# A Minibinder for a PemK/MazF Family Toxin

The binder considered here covers a mixed surface of strand, loop and helix, where charged side chains lie beside aromatic rings and exposed backbone. That surface belongs to a PemK/MazF family toxin from a type II toxin-antitoxin system of Bacillota.

Target sequence: MNEVYRGDIFYGKFPKPQGKSSVQGGTRPVLILQNDIGNRYDSTVIVAKITSQINKANIPTHVKIKKDGLKNESVIMLEQIATLDKKDLLTKIDSLDFRELRAVEKALKISMGLVS

Starting binder, 68 residues: DRLREEFLFFRERFLRYYAAYVAGNGGRGATDMNIVFSSPLLSEHDQKIAKDAYEKFRALLAEIERSQ

Modelled complex:
């Protein structure tokens, strides 16, 4: 099991949502948002979903990234937050640098209504 | 300041992986960090992240020293 730190990017496995949800199941890259005390001691982690669909409109809850571990330029979607069992974290593929993580924190505050 | 915050960010990241290396290496460190970055005690991805963090905080330290 790879150690899990805030700012890490993993592939994560999502169960198929029940019913008629627009939320996709399956394997996709995720950003670890959870604090590192939680990452060390909890059985679950809080994540944001990452997509390669670059054609989405400029939304203040999105952060564009380009990382060696991601095949394509991608978007972290801070409006698509989920709780994932740690056993469903697969491969650690990259980590955000300092400036990328600060951009994520700004977008997360907007998403959660924690402005100024 | 922001430069010092970024230095500390990467230094802390490196130290986490270095501590994991030391724990897996019988409590012994390394005098050459290239030993750490190629060690099977870390996954290939963790080796890359640790090396990147190490290089970045060293470069930031040099930048901080030049600005004084």
């Amino acid at each position: 099991m790879n150690e899990v730190y805030r700012g890490d990017i993993f592939y994560g496995k999502f169960p198929k949502p029940q019913g008629k949800s627009s939320v996709q199941g399956g394997t996709r890259p995720v950003l670890i948002l959870q604090n590192d005390i939680g990452n060390r001691y909890d059985s679950t982690v809080i994540v944001a979903k990452i997509t390669s669909q670059i054609n989405k409109a400029n939304i203040p809850t999105h952060v564009k990234i380009k990382k060696d571990g991601l095949k394509n330029e991608s978007v972290i979607m801070l409006e698509q937050i989920a709780t994932l069992d740690k056993k469903d974290l697969l491969t650690k593929i990259d980590s955000l640098d300092f400036r990328e993580l600060r951009a994520v924190e700004k977008a997360l505050k907007i998403s959660m209504g924690l402005v100024s | 300041d922001r430069l010092r915050e970024e230095f500390l960010f990467f230094r802390e990241r490196f130290l986490r992986y270095y501590a994991a290396y030391v724990a897996g290496n019988g409590g012994r460190g390394a005098t050459d960090m290239n030993i750490v970055f190629s060690s099977p005690l870390l996954s290939e991805h963790d080796q890359k992240i640790a090396k990147d963090a190490y290089e970045k905080f060293r470069a930031l330290l040099a930048e901080i020293e030049r600005s004084q």

Every structure and binding effect described here is computed rather than measured. Each variant is built from and compared with the parent, the best design so far, and its mutations carry forward only if it becomes the new parent. Target residues are identified as such; all others belong to the binder.

## 1. Arg2Tyr and Phe10Tyr

For the Arg2Tyr/Phe10Tyr variant, we expect stronger binding than for the starting design. Both positions lie in helix 1. Arg2 sits near the target's Arg99 and Arg102, whereas Tyr2 packs against the latter, probably relieving repulsion. Tyr10 keeps the ring contacts with target Asp97 and Phe98 and adds a hydrogen bond to that phenylalanine's backbone. Either change could help, and this variant becomes the parent.

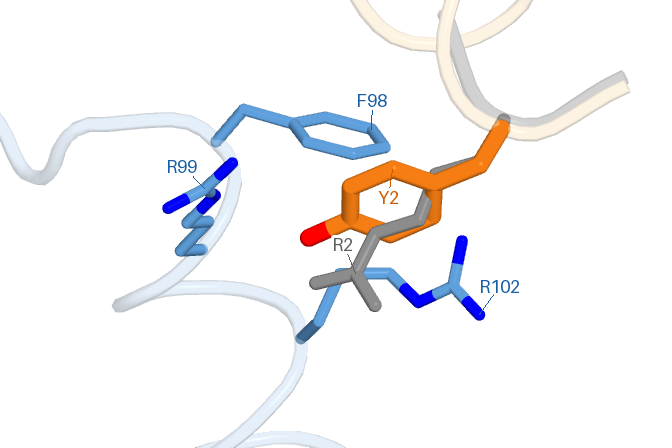
Arg2Tyr, with the old side chain gray, the new one orange, and target Phe98, Arg99 and Arg102 blue. Dashes in these pictures mark polar contacts in a single prediction; the discussion ignores those that don't recur across predictions.

## 2. Glu6Asp and Lys56Phe

Carrying Glu6Asp and Lys56Phe, the binder forms a much weaker predicted interaction than the parent. Glu6 in helix 1 rests against target Phe98, while Lys56 in helix 3 only grazes target Asp97. The shorter aspartate may fail to reach the ring, but the variant cannot be placed reliably, so the cause is uncertain.

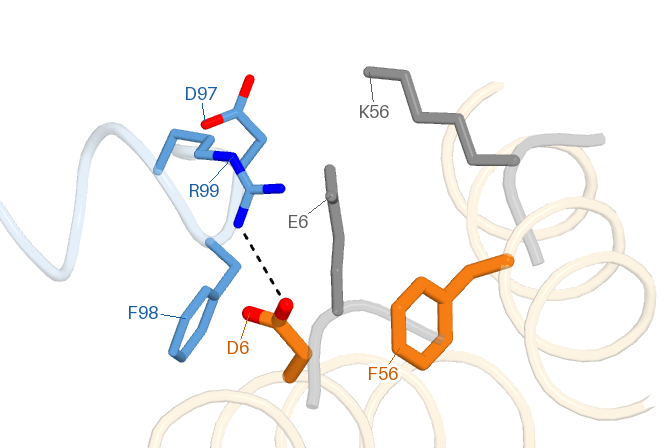
Glu6Asp and Lys56Phe with target Asp97, Phe98 and Arg99.

## 3. Tyr2Asn and Tyr10Trp

The Tyr2Asn/Tyr10Trp variant is predicted to bind less tightly than the parent. Asn2 only brushes target Phe98 and Arg102, where tyrosine lies against the arginine. Trp10 still covers target Asp97 and Phe98 but loses the backbone hydrogen bond, suggesting that a larger ring may not substitute for a well-placed hydroxyl.

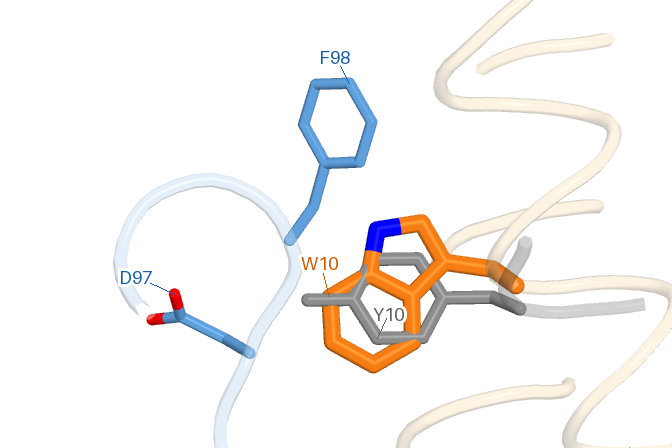
Tyr10Trp with target Asp97 and Phe98.

## 4. His45Val and Ile49Asn

Once His45Val and Ile49Asn are introduced into helix 3, the binder is predicted to bind much more tightly. Valine meets target Lys92 and Ile93 just as histidine does, although its compact, nonpolar side chain may fit better. Asn49 replaces packing against target Ser95 with a hydrogen bond. The two contributions cannot be separated here, and both mutations enter the new parent.

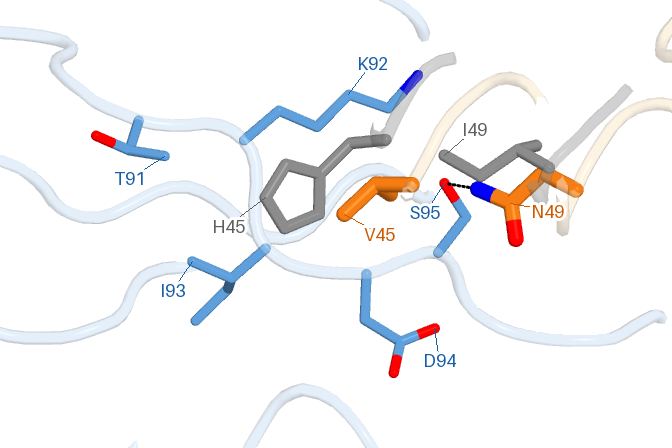
His45Val and Ile49Asn with target residues Thr91 through Ser95.

## 5. Arg16Tyr and Lys48Glu

For the Arg16Tyr/Lys48Glu variant, we expect far weaker binding than the parent's. In helix 1, Tyr16 lies against target Tyr5 and Asp36 and makes a backbone hydrogen bond to the former, but arginine's salt bridge to the latter is gone. In helix 3, Glu48 forfeits a salt bridge to target Asp68. Elsewhere, Tyr17 gains contact with target Tyr5, and Val45 leaves target Ile93. The large shift toward negative charge may be unfavorable near these aspartates.

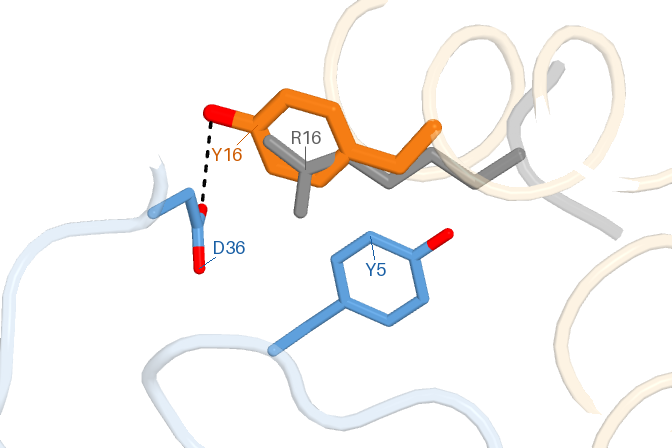
Arg16Tyr with target Tyr5 and Asp36.

## 6. Tyr2Glu and Gly29Pro

Carrying Tyr2Glu and Gly29Pro, the binder roughly matches the parent in predicted affinity. Tyr2 touches target Phe98 in this parent; glutamate keeps that contact and adds a salt bridge to target Arg102. Exposed ion pairs often gain little over hydration, which may explain the tie. Loop position 29 makes no lasting target contact with either side chain. The parent is retained.

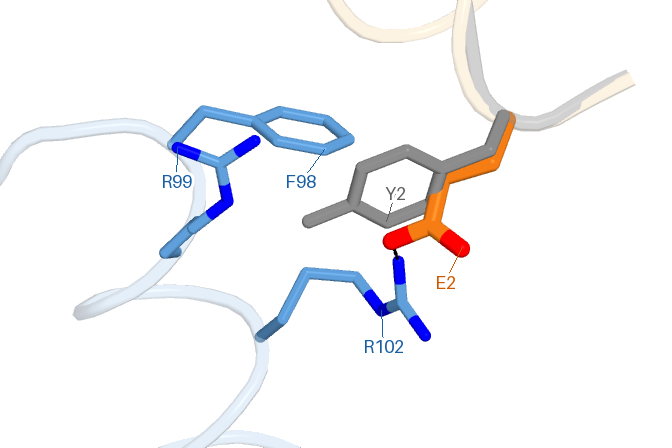
Tyr2Glu with target Phe98, Arg99 and Arg102.

## 7. Tyr17Asp and Val45Glu

The Tyr17Asp/Val45Glu variant is expected to bind far less tightly than the parent. In helix 1, Asp17 loses tyrosine's light contacts with target Asp8, Lys92 and Ser95. Glu45 gives up valine's packing and merely skims target Ile93 and Asp94. The salt bridge from Asp46 to target Lys92 also disappears, as does the hydrogen bond from Asn49 to target Ser95. Two new carboxylates plausibly unsettle a region that already holds several.

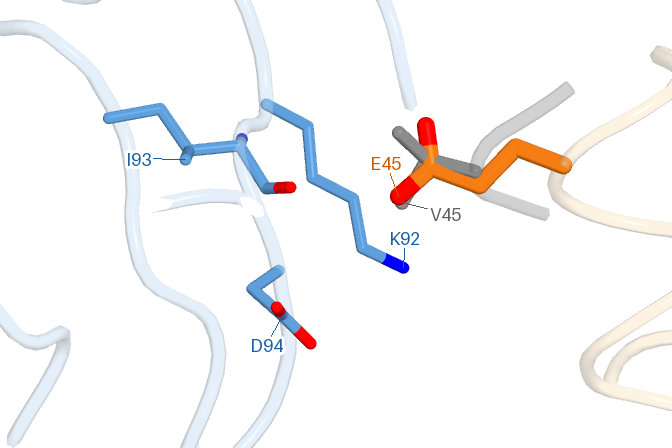
Val45Glu with target Lys92, Ile93 and Asp94.

## 8. Glu5Arg and Arg16Glu

Once Glu5Arg and Arg16Glu are introduced into helix 1, modelled binding becomes much looser. In the parent, Glu5 touches target Phe98 and pairs with target Arg102, while Arg16 touches target Tyr5 and pairs with target Asp36. No dependable pose emerges for the variant, but in the old arrangement both salt bridges would become repulsions.

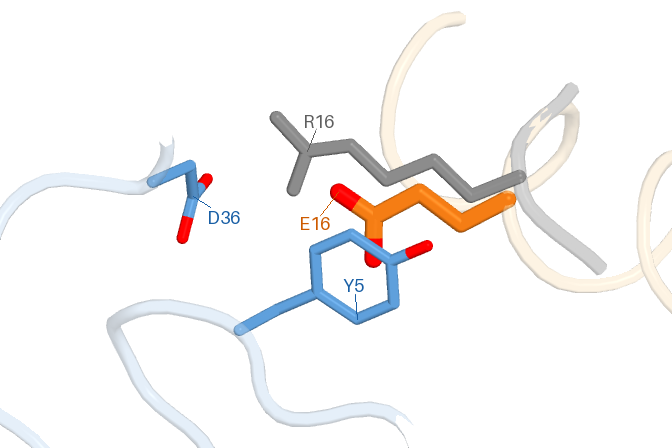
Arg16Glu with target Tyr5 and Asp36, the variant superimposed on the parent's pose.

## 9. Glu5Phe and Phe9Met

For the Glu5Phe/Phe9Met variant, we expect binding on par with the parent's. The binder, however, sits differently. Position 5 leaves target Phe98 and Arg102 for target Ile37. One helical turn away, Met9 makes no steady contact, whereas Phe9 covers target Asp97, Phe98 and Leu101. The tie therefore says little about how these residues would suit the original site, and the parent stands.

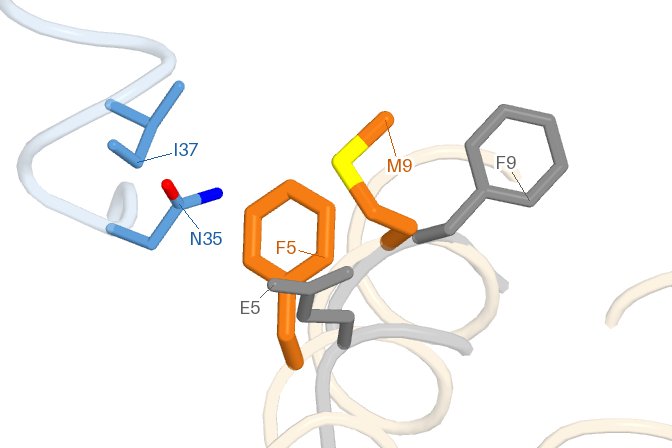
Glu5Phe and Phe9Met with target Asn35 and Ile37, the parent superimposed on the variant's pose.

## 10. Arg16Met and Asn49Ile

Carrying Arg16Met and Asn49Ile, the binder forms a stronger predicted interaction than the parent. Met16 trades the salt bridge to target Asp36 for packing, stays against target Tyr5 and adds a backbone hydrogen bond to it. Ile49, the starting residue, exchanges a hydrogen bond for packing against target Asp94 and Ser95. Arg13 now bonds to that serine and Tyr17 settles against target Glu3 and Tyr5, while Val45 leaves target Ile93 and Lys48 leaves target Asp68.

Variant 5 shows much the same contacts at position 16 and loses the same salt bridges, so those features alone explain neither result. Methionine's flexibility may help, but the accompanying mutations also differ. This variant becomes the parent.

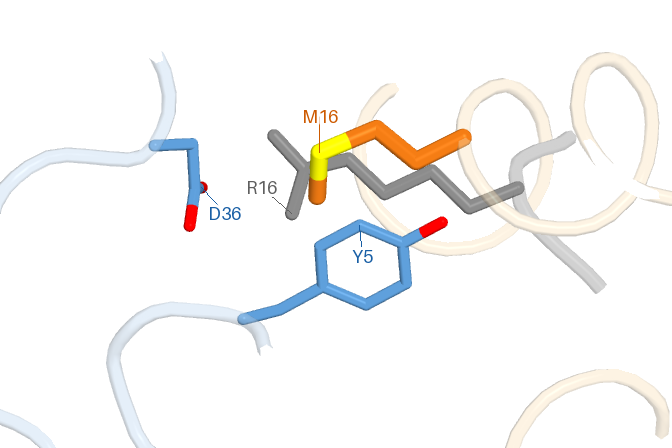
Arg16Met with target Tyr5 and Asp36.

## 11. Tyr10Glu and Val45Glu

The Tyr10Glu/Val45Glu variant is predicted to bind far less tightly than the parent. Tyr10 supplies packing and a hydrogen bond at target Phe98, and Val45 rests on target Lys92. The variant has no trustworthy pose, but glutamate is costly to remove from water and probably replaces these packing residues poorly.

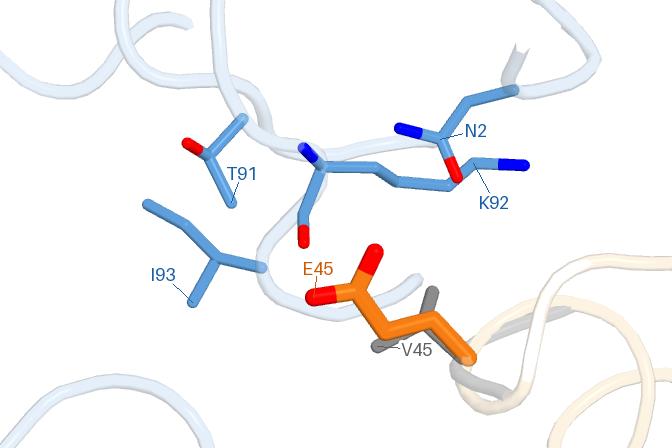
Val45Glu with target Asn2, Thr91, Lys92 and Ile93, the variant superimposed on the parent's pose.

## 12. Glu5Pro and Arg13His

With Glu5Pro and Arg13His in place, the binder is expected to bind much more loosely. Pro5 loses contact with target Phe98 and, lacking an amide hydrogen, may distort helix 1. The shorter His13 makes neither of arginine's hydrogen bonds, to target Ser95 and the backbone of target Leu96. The binder also shifts, ending the packing of Asp46 against target Glu3 and of Ile49 against target Asp94.

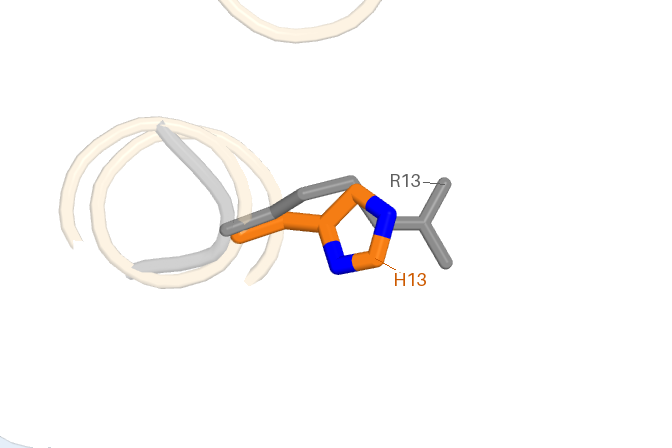
Arg13His, the parent superimposed on the variant's pose, with no target residue near enough to draw.

## 13. Gln47Arg and Leu60Ala

For the Gln47Arg/Leu60Ala variant, we expect about the same affinity as the parent's. Neither helix 3 position engages the target consistently before or after mutation, which probably explains why changes in charge and size are tolerated. Neither mutation is kept.

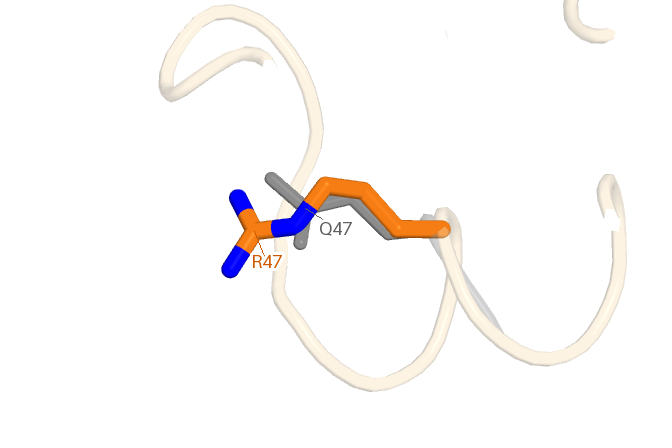
Gln47Arg, with no target residue near enough to draw.

## 14. Phe9Ile and Asp46Asn

Carrying Phe9Ile and Asp46Asn, the binder forms a far weaker computed interaction than the parent. Phe9 spans target Asp97, Phe98 and Leu101. Asp46, in helix 3, pairs with target Lys92 and, despite their like charges, lies against target Glu3 and bonds to its backbone. The variant's position is unresolved, but losing either the broad ring or the negative charge could be responsible.

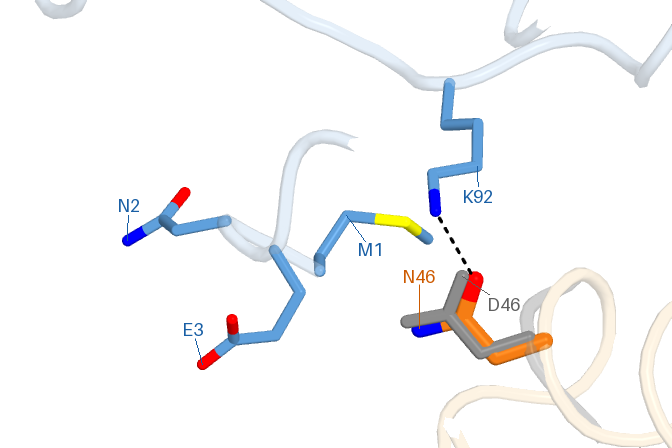
Asp46Asn with target Met1, Asn2, Glu3 and Lys92.

## 15. Tyr17Val and Ile49Lys

The Tyr17Val/Ile49Lys variant is predicted to bind much less tightly than the parent. Val17 loses tyrosine's packing against target Glu3 and Tyr5 and its hydrogen bond to target Lys92. Lys49 gains a salt bridge to target Asp8 but brings positive charge close to target Lys92. Although Val45 regains target Ile93, Arg13, Ala20 and Ser43 lose contacts with target Ser95, Glu3 and Asn2, respectively. One new ion pair apparently cannot offset so much disruption.

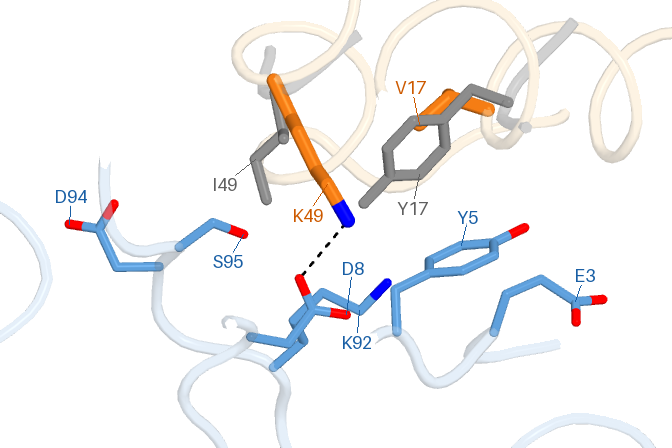
Tyr17Val and Ile49Lys with target Glu3, Tyr5, Asp8, Lys92, Asp94 and Ser95.

## 16. Tyr17Phe and Asp46His

Once Tyr17Phe and Asp46His are introduced, predicted binding is far looser. The mutations remove both polar partners of target Lys92, the hydroxyl of Tyr17 and the carboxylate of Asp46. This is a plausible cause, although the variant cannot be positioned well enough to check it.

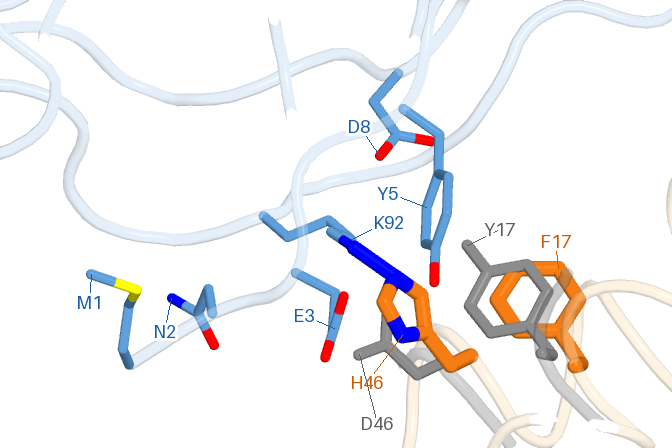
Tyr17Phe and Asp46His with target Met1, Asn2, Glu3, Tyr5, Asp8 and Lys92.

## 17. Phe9Tyr and Ala20His

For the Phe9Tyr/Ala20His variant, we expect much weaker binding than the parent's. Tyr9 preserves the ring contacts and adds a hydrogen bond to the backbone of target Leu96. His20, also in helix 1, keeps alanine's contact with target Glu3 and adds a hydrogen bond, but Tyr17 and Asp46 no longer pack against that glutamate. Histidine may crowd them out, though the contacts do not clearly explain so large a loss.

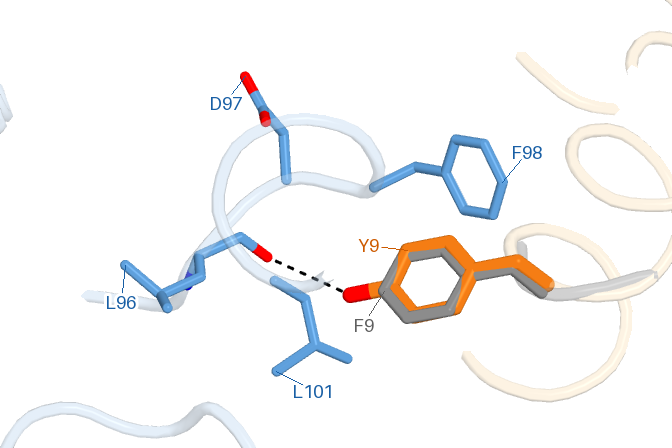
Phe9Tyr with target Leu96, Asp97, Phe98 and Leu101.

## The final design

Variant 10 is the best of the series, with a confidently modelled interface and far stronger predicted binding than the starting design. It carries Arg2Tyr, Phe10Tyr, Arg16Met and His45Val, position 49 having returned to isoleucine.

Final sequence: DYLREEFLFYRERFLMYYAAYVAGNGGRGATDMNIVFSSPLLSEVDQKIAKDAYEKFRALLAEIERSQ

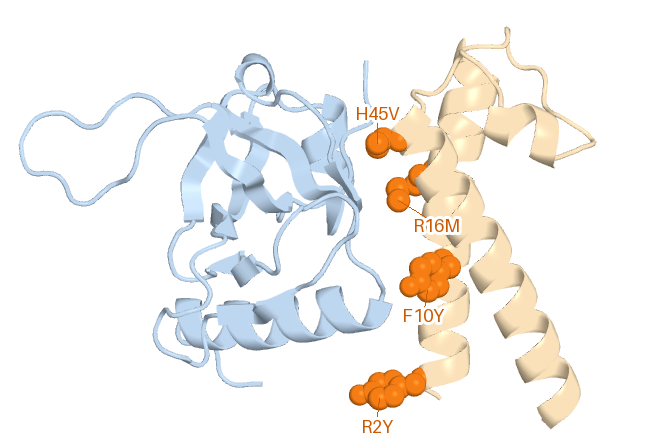
The final complex, with the target pale blue, the binder pale orange, and side chains that differ from the start as orange spheres.

## What the target asks of a binder

Because the mutations come in pairs, preferences at single positions remain inferences. Around the target's Phe98, the predictions favor the aromatic rings of Phe9 and Tyr10, flanked by Glu5 and Glu6. They also favor side chains that reach the target's backbone, as Tyr10 and Arg13 do. Position 2, near target Arg102, appears to accept tyrosine or glutamate more readily than arginine or asparagine.

Around the target's Tyr5 and Lys92, the predictions favor flexible Met16, small Ala20, and the hydroxyl of Tyr17 together with the carboxylate of Asp46. Compact, nonpolar Val45 lies alongside, and position 49 seems to need an uncharged residue such as isoleucine or asparagine.

The predictions argue against acidic residues at positions 10, 16, 17 and 45, lysine at 49, proline at 5, and shorter side chains at 6, 13 and 17. Across this surface, they give little reason to add a salt bridge or hydrogen bond at the expense of neighboring contacts.